Q: The target is a putative pterin-4-alpha-carbinolamine dehydratase from Cyanobacteriota: MNCILSVLIIANVAAQGRVDTYPRLVPANQHTIVQAKNSFIRLSPTEVRLRMLNLPNWTTDGNTLFYTRTFEDFVEAINFINSLVEPAEQLNHHPDIRIQYNRVFLELTTHDAQGLTDLDFQLAQKISQLQVSPQSFN

The starting design, a 75-residue minibinder, is the first parent sequence: SKEQVESYAATIKPLIRRIKKYLRQIGEVIESEEVDWDKLAFLLRQLRRHLIVLGDVVALYRRAKREYAAEEAAQ

Modelled complex:
Amino acid sequence: MNCILSVLIIANVAAQGRVDTYPRLVPANQHTIVQAKNSFIRLSPTEVRLRMLNLPNWTTDGNTLFYTRTFEDFVEAINFINSLVEPAEQLNHHPDIRIQYNRVFLELTTHDAQGLTDLDFQLAQKISQLQVSPQSFN
Amino acid sequence: SKEQVESYAATIKPLIRRIKKYLRQIGEVIESEEVDWDKLAFLLRQLRRHLIVLGDVVALYRRAKREYAAEEAAQ
Repeated sequence: MNCILSVLIIANVAAQGRVDTYPRLVPANQHTIVQAKNSFIRLSPTEVRLRMLNLPNWTTDGNTLFYTRTFEDFVEAINFINSLVEPAEQLNHHPDIRIQYNRVFLELTTHDAQGLTDLDFQLAQKISQLQVSPQSFN
Repeated sequence: SKEQVESYAATIKPLIRRIKKYLRQIGEVIESEEVDWDKLAFLLRQLRRHLIVLGDVVALYRRAKREYAAEEAAQ
């Protein structure tokens, strides 16, 4: 499809601003977006890239957020996985979790939106706040 | 719209500020006696990410500004 409509989509988070350092982009067609639930509003590629700037230890293919972390041992990896339960339950949004001994792999996406939504980034930020500082370079 | 122009403009300056920060940090890593290549790779990735977004937002800003000016002239 070569016909691309340049429609910017606002992240319609009505709640308090997070520790994002960048203002959210205003979409061209706000009224259509407001009719959808927040969890179903697929973010534009530009909005995804902007929000990735606040997640320096995450990567993305544009549709899924990826996080990998290596721990000292299996016990620490399991402790990390257990720490994910509360933020995932609070948001009613859950990562795909894979573990290989001391290495944990997380994937976030919103299946109903067939891509990334504000909910994916909210959970990723909560997970990142559970981590050691951004000095972790993996 | 006017909101779009303002939103894009408000994003550009912090992006430039972060880019300056990453450039300074890269210089410090390169000048160290033992270069931490993992840290350098991380900083280069952050710099690349910020430069891509800056280009995107500048392009969006210029387009929004032209569209808003055209709307004002049509009134």

Where does it sit?

A: Its first two helices meet the target's helix at R49 to N54, the following loop at L55 to W58, and F137. All structures and binding effects here come from evaluating modelled interfaces, not from measurement.

Q: The binder's L15 grazes target L53, and its F42 rests on target P56 and F137. After L15Y and F42S (L15->Y, F42->S), how does binding compare with the parent sequence?

A: It is predicted to be far worse, with no reliable pose. Tyrosine may crowd position 15, while serine gives up a nonpolar surface.

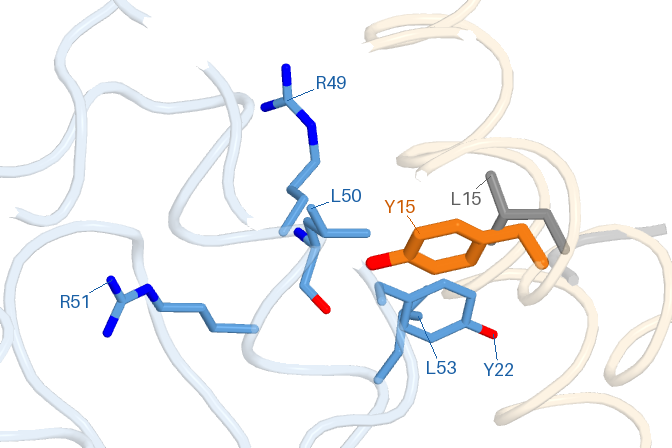
L15->Y is overlaid on the parent's pose near target L50 and L53, with the old side chain gray, the new one orange and target residues blue. Dashes in these pictures mark polar contacts in a single prediction; a bond that most other predictions lack is treated as absent in the text.

Q: Do Q4->M and H50->Y raise affinity? Q4 has no stable contact, and H50 lies against target L53.

A: No, predicted affinity falls. Y50 touches target M1 and L53, but the binder shifts, losing hydrogen bonds from R18 to target N54 and from Q46 to the target's P56 backbone. The larger ring may displace it.

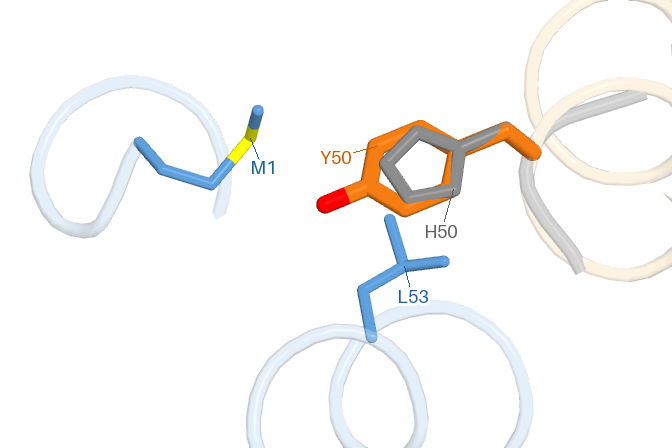
H50->Y is shown in the new pose with target M1 and L53.

Q: Binder R18 hydrogen-bonds to target N54 and the L53 backbone. Is the binder worse after L15->R, R18->M and F42->Y?

A: Yes, far worse in the prediction, and no convincing pose emerges. Methionine cannot replace those bonds, and R15 would put charge beside a target leucine, though neither effect is isolated.

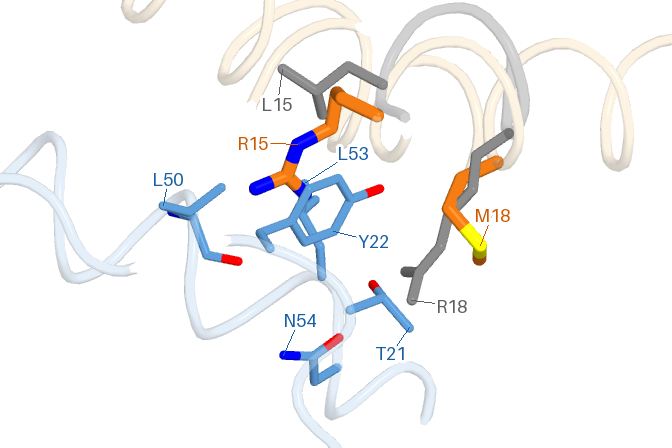
L15->R and R18->M are overlaid on the parent's pose near target L53 and N54.

Q: Binder E3 has no lasting contact, while V53 nestles among target R49, L50 and L53. Is E3->S with V53->D a gain-of-binding variant?

A: No, it is predicted to lose heavily, without a dependable pose. Burying a carboxylate against leucines is the likely cost.

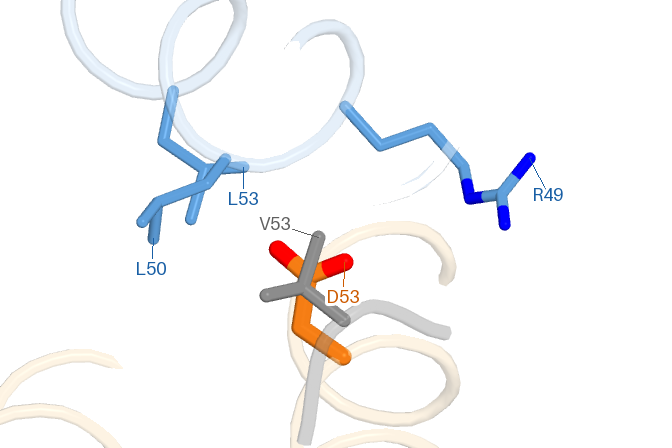
V53->D is overlaid on the parent's pose beside target R49, L50 and L53.

Q: Binder Y8 makes no steady contact, and binder R49 hydrogen-bonds to the target backbone at L55 and W58. True or false: Y8->D, F42->Q and R49->E weaken binding.

A: True, predicted binding is far weaker and the placement uncertain. Arginine donates hydrogen bonds to backbone carbonyls, which glutamate cannot do, and Q42 also makes a nonpolar contact polar.

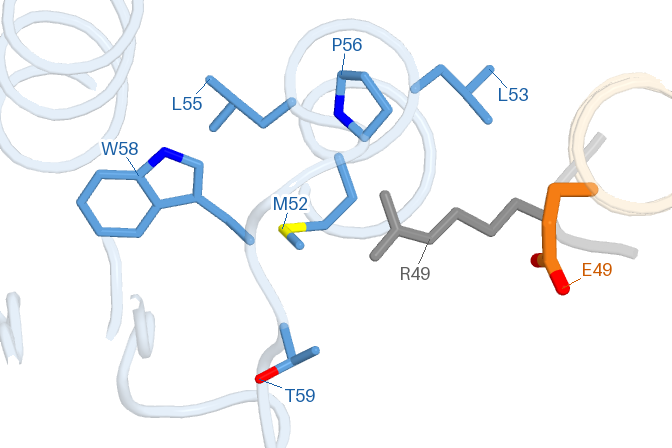
R49->E is shown with target L55, P56 and W58.

Q: Binder D56 forms a salt bridge with the target's R49. With F42->I, V53->Q and D56->Y, would binding stay the same?

A: No, it is expected to drop sharply, and no pose is trustworthy. Removing the charge pair and placing an amide against leucines could both contribute.

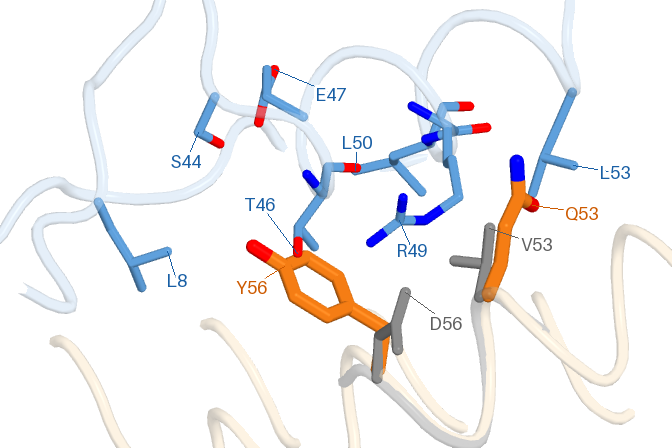
V53->Q and D56->Y are overlaid on the parent's pose near target R49, L50 and L53.

Q: R18->H changes the partner of target N54, and I52->E changes a residue brushing target R49. How does this variant compare?

A: It is predicted to bind worse. The binder shifts, H18 bonds to target D20 and Y22 instead, and E52 finds no steady partner. Histidine may be too short to preserve arginine's bonds.

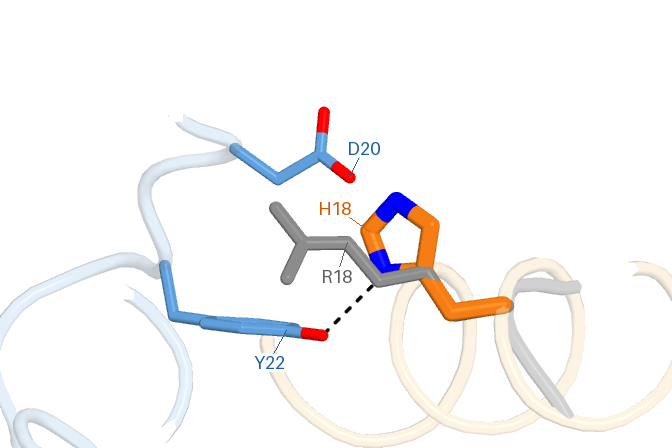
R18->H is shown in the new pose with target D20 and Y22.

Q: Do L15->I, at the edge of target L53, and F42->D, over target P56 and F137, improve affinity?

A: No, computed affinity is far lower. I15 settles against target L53, but D42 loses steady contact, and binder R49 trades its backbone bond at target W58 for one at M52. Charge probably suits the proline and phenylalanine patch poorly.

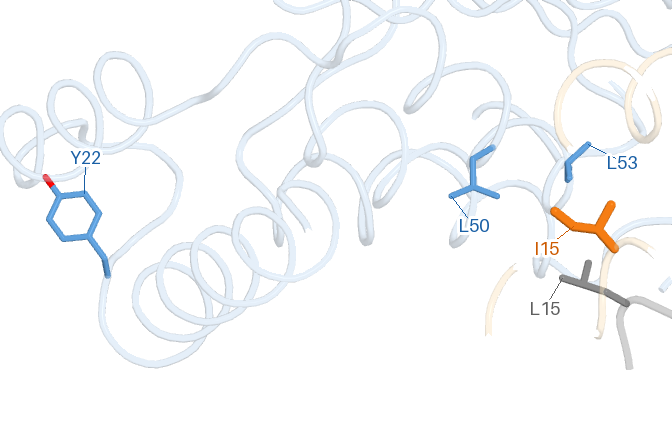
L15->I is shown with target Y22, L50 and L53.

Q: Binder T11 leans on target L50. Is the binder worse after Q4->M, T11->L and F42->L?

A: No, predicted binding is about the same, so the parent stays. M4 remains free, L11 meets target V7, and L42 skims target P56 and N57. Position 42 appears not to need an aromatic ring.

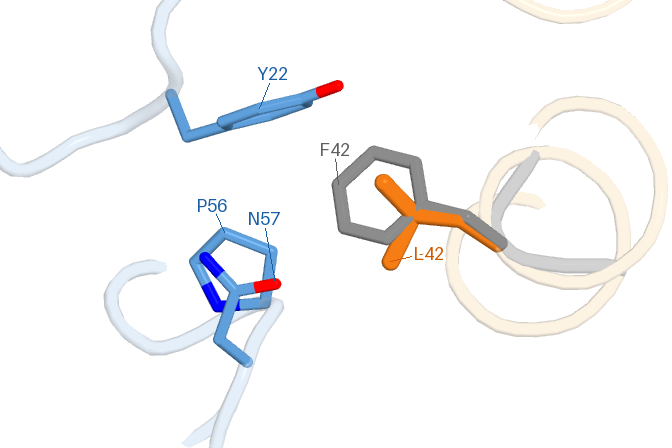
F42->L is shown in the new pose with target P56 and N57.

Q: Binder P14 has no regular partner, unlike F42 on target P56 and F137. Is P14->E with F42->I a gain-of-binding variant?

A: Yes, it is predicted to gain binding and becomes the parent sequence. E14 touches target I4, I42 rests on target P56, and Q46 moves its backbone bond from target P56 to L53. Removing a proline may steady the first helix while isoleucine keeps position 42 nonpolar, but their shares are unknown.

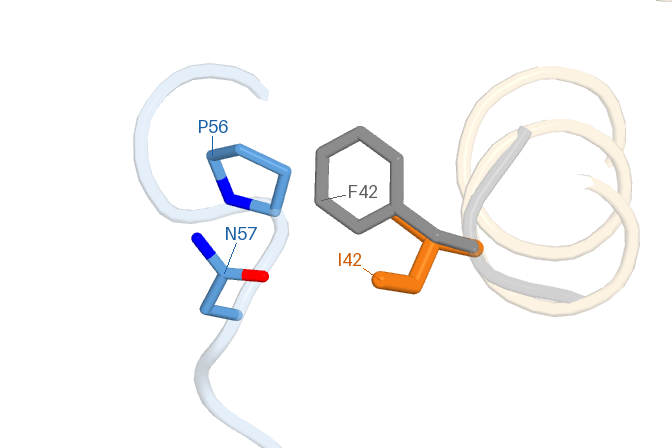
F42->I is shown in the new pose with target P56 and N57.

Q: Now E3 is free, E14 touches target I4, and R18 bonds to target N54. True or false: E3->W, E14->W and R18->Y weaken binding.

A: True, the predicted loss is large. In a different pose, W14 lies on target T21 and Y22, and Y18 on target D20 and Y22. These ring contacts apparently cannot replace the previous arrangement.

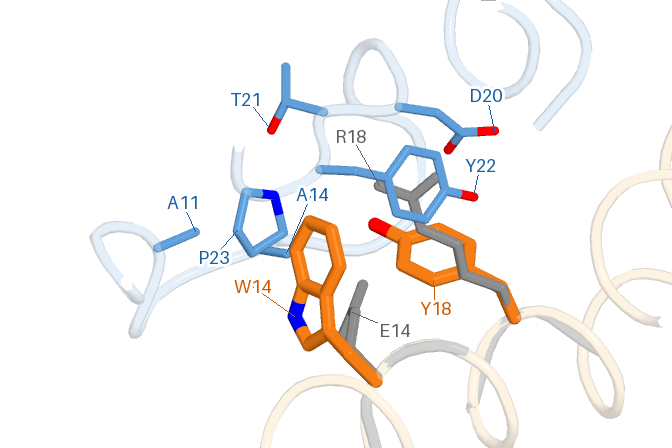
R18->Y and E14->W are shown in the new pose with target D20, T21 and Y22.

Q: Binder R63 grazes target D20, and V53 still meets target R49, L50 and L53. Would E14->Q, V53->Y and R63->K leave binding unchanged?

A: No, it is expected to fall steeply. Q14 and K63 lack steady contacts, Y53 lies on target L25, L50 and L53, and I42 leaves target P56. The bulky tyrosine may lever the helix away.

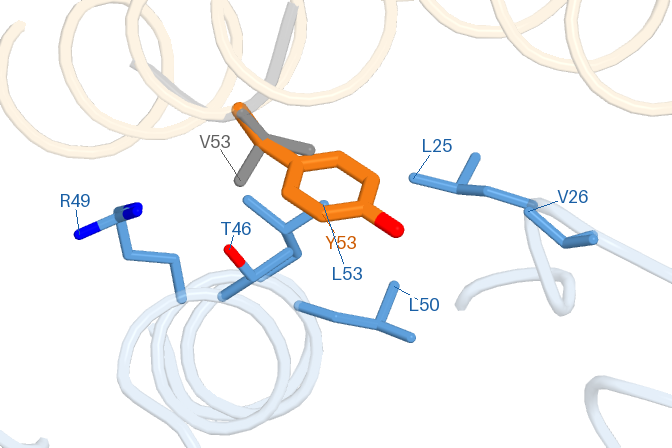
V53->Y is shown in the new pose with target L25, L50 and L53.

Q: Binder R49 now bonds to the target's M52, L55 and W58 backbone, while H50 and V53 cover target L53. How do R49->W, H50->N and V53->M fare?

A: Predicted binding is far worse, with no credible pose. Tryptophan cannot reproduce arginine's bonding network, and methionine may overfill valine's space.

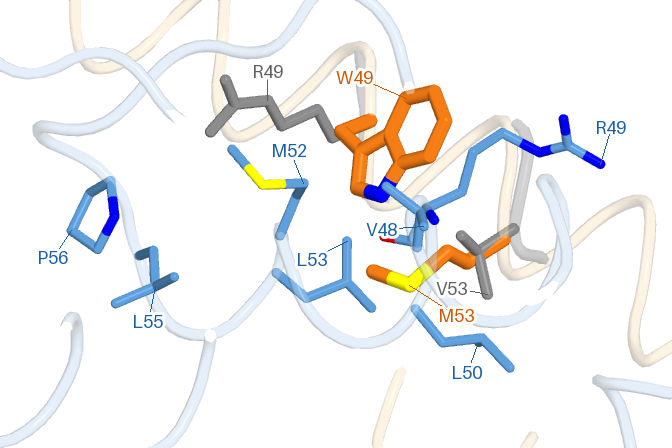
R49->W and V53->M are overlaid on the parent's pose near target M52, L53 and L55.

Q: Binder S7 brushes target V7, I10 and L25, while I52 and D56 only graze target R49. Do S7->P, I52->T and D56->S raise affinity?

A: No, modelled affinity declines. P7 touches target I10, T52 still grazes target R49, and S56 loses contact. Proline may disturb the helix, and serine removes a negative charge near the target's arginine.

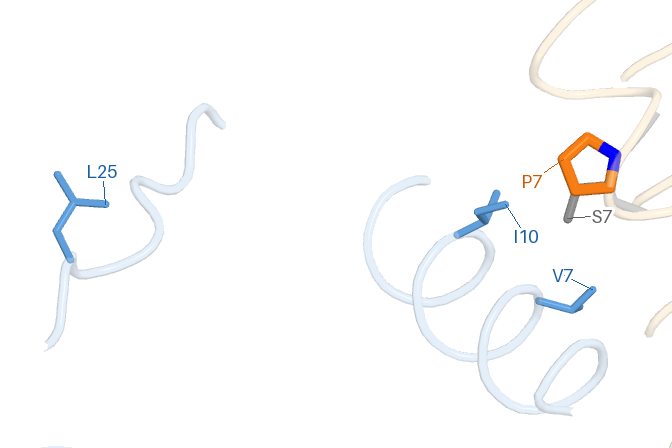
S7->P is shown with target V7, I10 and L25.

Q: Is the binder worse after E3->R, at a free position, and R18->K, at the bond to target N54?

A: Yes, it is predicted to bind worse. R3 has no steady partner, and K18 merely brushes target M1. Positive charge alone seems insufficient at 18, so arginine's reach and bonding geometry may matter.

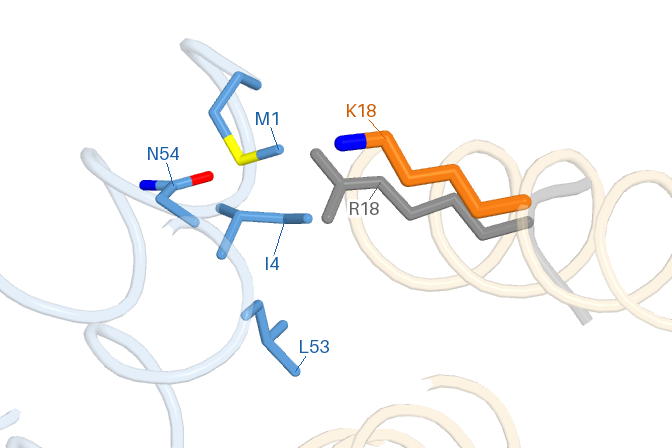
R18->K is shown with target M1, L53 and N54.

Q: Binder H50 lies on target L53, and L60 skims target A14. Is H50->R with L60->M a gain-of-binding variant?

A: No, a large loss is predicted, with no settled pose. A long, charged side chain may fit poorly against that leucine, although M60's part is unknown.

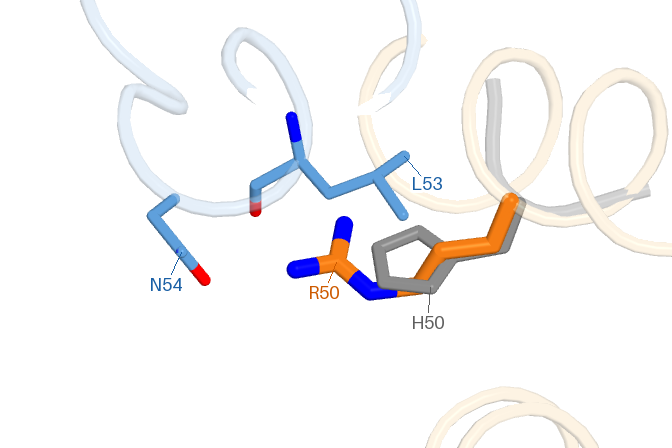
H50->R is overlaid on the parent's pose near target L53 and N54.

Q: Binder T11 now touches target V7, L15 grazes target L53, and Q46 bonds to that leucine's backbone while resting on target P56. True or false: T11->I, L15->I and Q46->N weaken binding.

A: False, predicted binding is comparable, and the parent stays. I11 meets target L8, I15 presses on target L53, and N46 bonds to the target's P56 backbone, but I42 leaves that proline. Gains and losses may cancel.

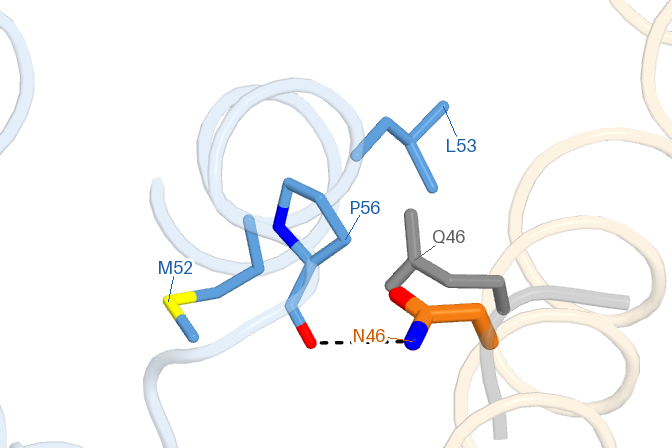
Q46->N is shown with target M52, L53 and P56.

Q: Binder R45 bonds to the target's P56 backbone and lies along its T59. Would E3->Q, at the free position, and R45->K leave binding unchanged?

A: No, it is expected to decrease. Q3 stays free, and K45 keeps the bond but not the T59 contact, while I42 slips off target P56. Arginine's broad, flat end may help seat the helix.

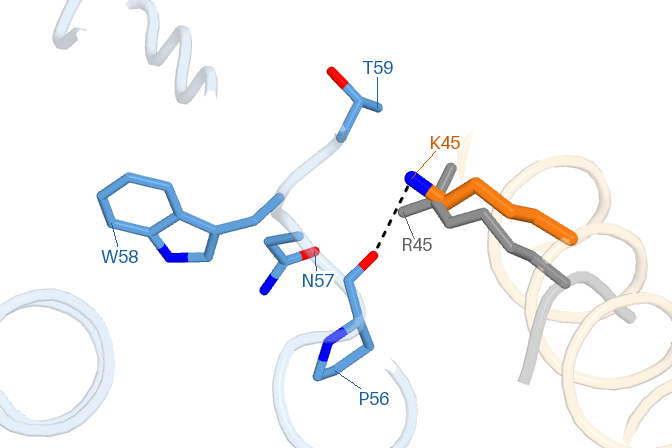
R45->K is shown with target P56 and T59.

Q: Binder K39 and A59 lack stable contacts, and L15 grazes target L53. How does the variant with L15->I, K39->R and A59->P compare?

A: It is predicted to bind better and becomes the parent sequence. I15 sits against target L53, and binder Y8, V53 and V57 gain contact with target Y22. R39 and P59 have no steady partners, so any effect of theirs is probably indirect. I15 also appears in variants that do not improve, so it cannot take sole credit.

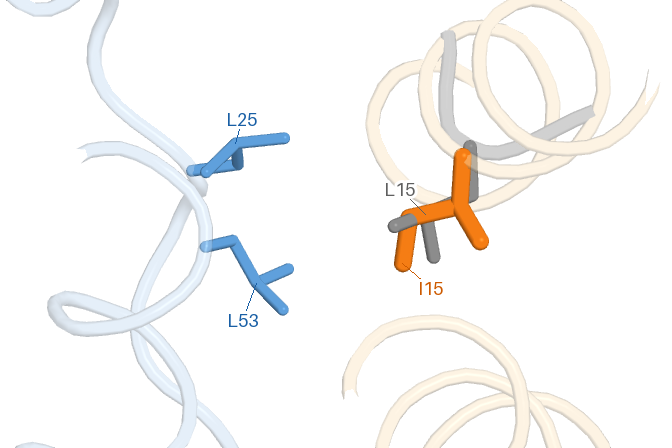
L15->I is shown in the new pose with target L25 and L53.

Q: Which design is best overall?

A: That last variant, which carries P14->E, L15->I, K39->R, F42->I and A59->P. It has a confidently modelled interface and is predicted to bind far better than the start.

Its sequence is: SKEQVESYAATIKEIIRRIKKYLRQIGEVIESEEVDWDRLAILLRQLRRHLIVLGDVVPLYRRAKREYAAEEAAQ

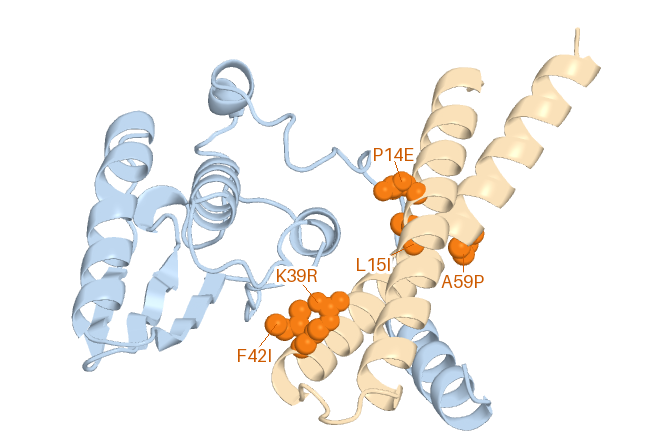
The final complex shows the target in pale blue, the binder in pale orange and side chains that differ from the start as orange spheres.

Q: What does this target want from a binder?

A: The predictions favor compact nonpolar side chains on its hydrophobic patches: binder V53 against target L50 and L53, I15 against target L53, and I42 over target P56 and F137. Binder H50 also covers target L53, while Y8, V53, V57 and L60 gather around target Y22.

They also favor hydrogen-bond donors along the target's helix end and loop. Binder R18 reaches target N54, and R45, Q46 and R49 engage the target backbone, with asparagine apparently tolerated at 46. Binder D56 pairs with target R49 and bonds to target Y22.

They disfavor polar side chains at binder position 42, bulk or polarity at 53, larger residues at 15 and 50, and replacing the arginines at 18, 45 and 49, even with lysine at 18 or 45. Every variant combines mutations, so these position-by-position preferences remain inferences.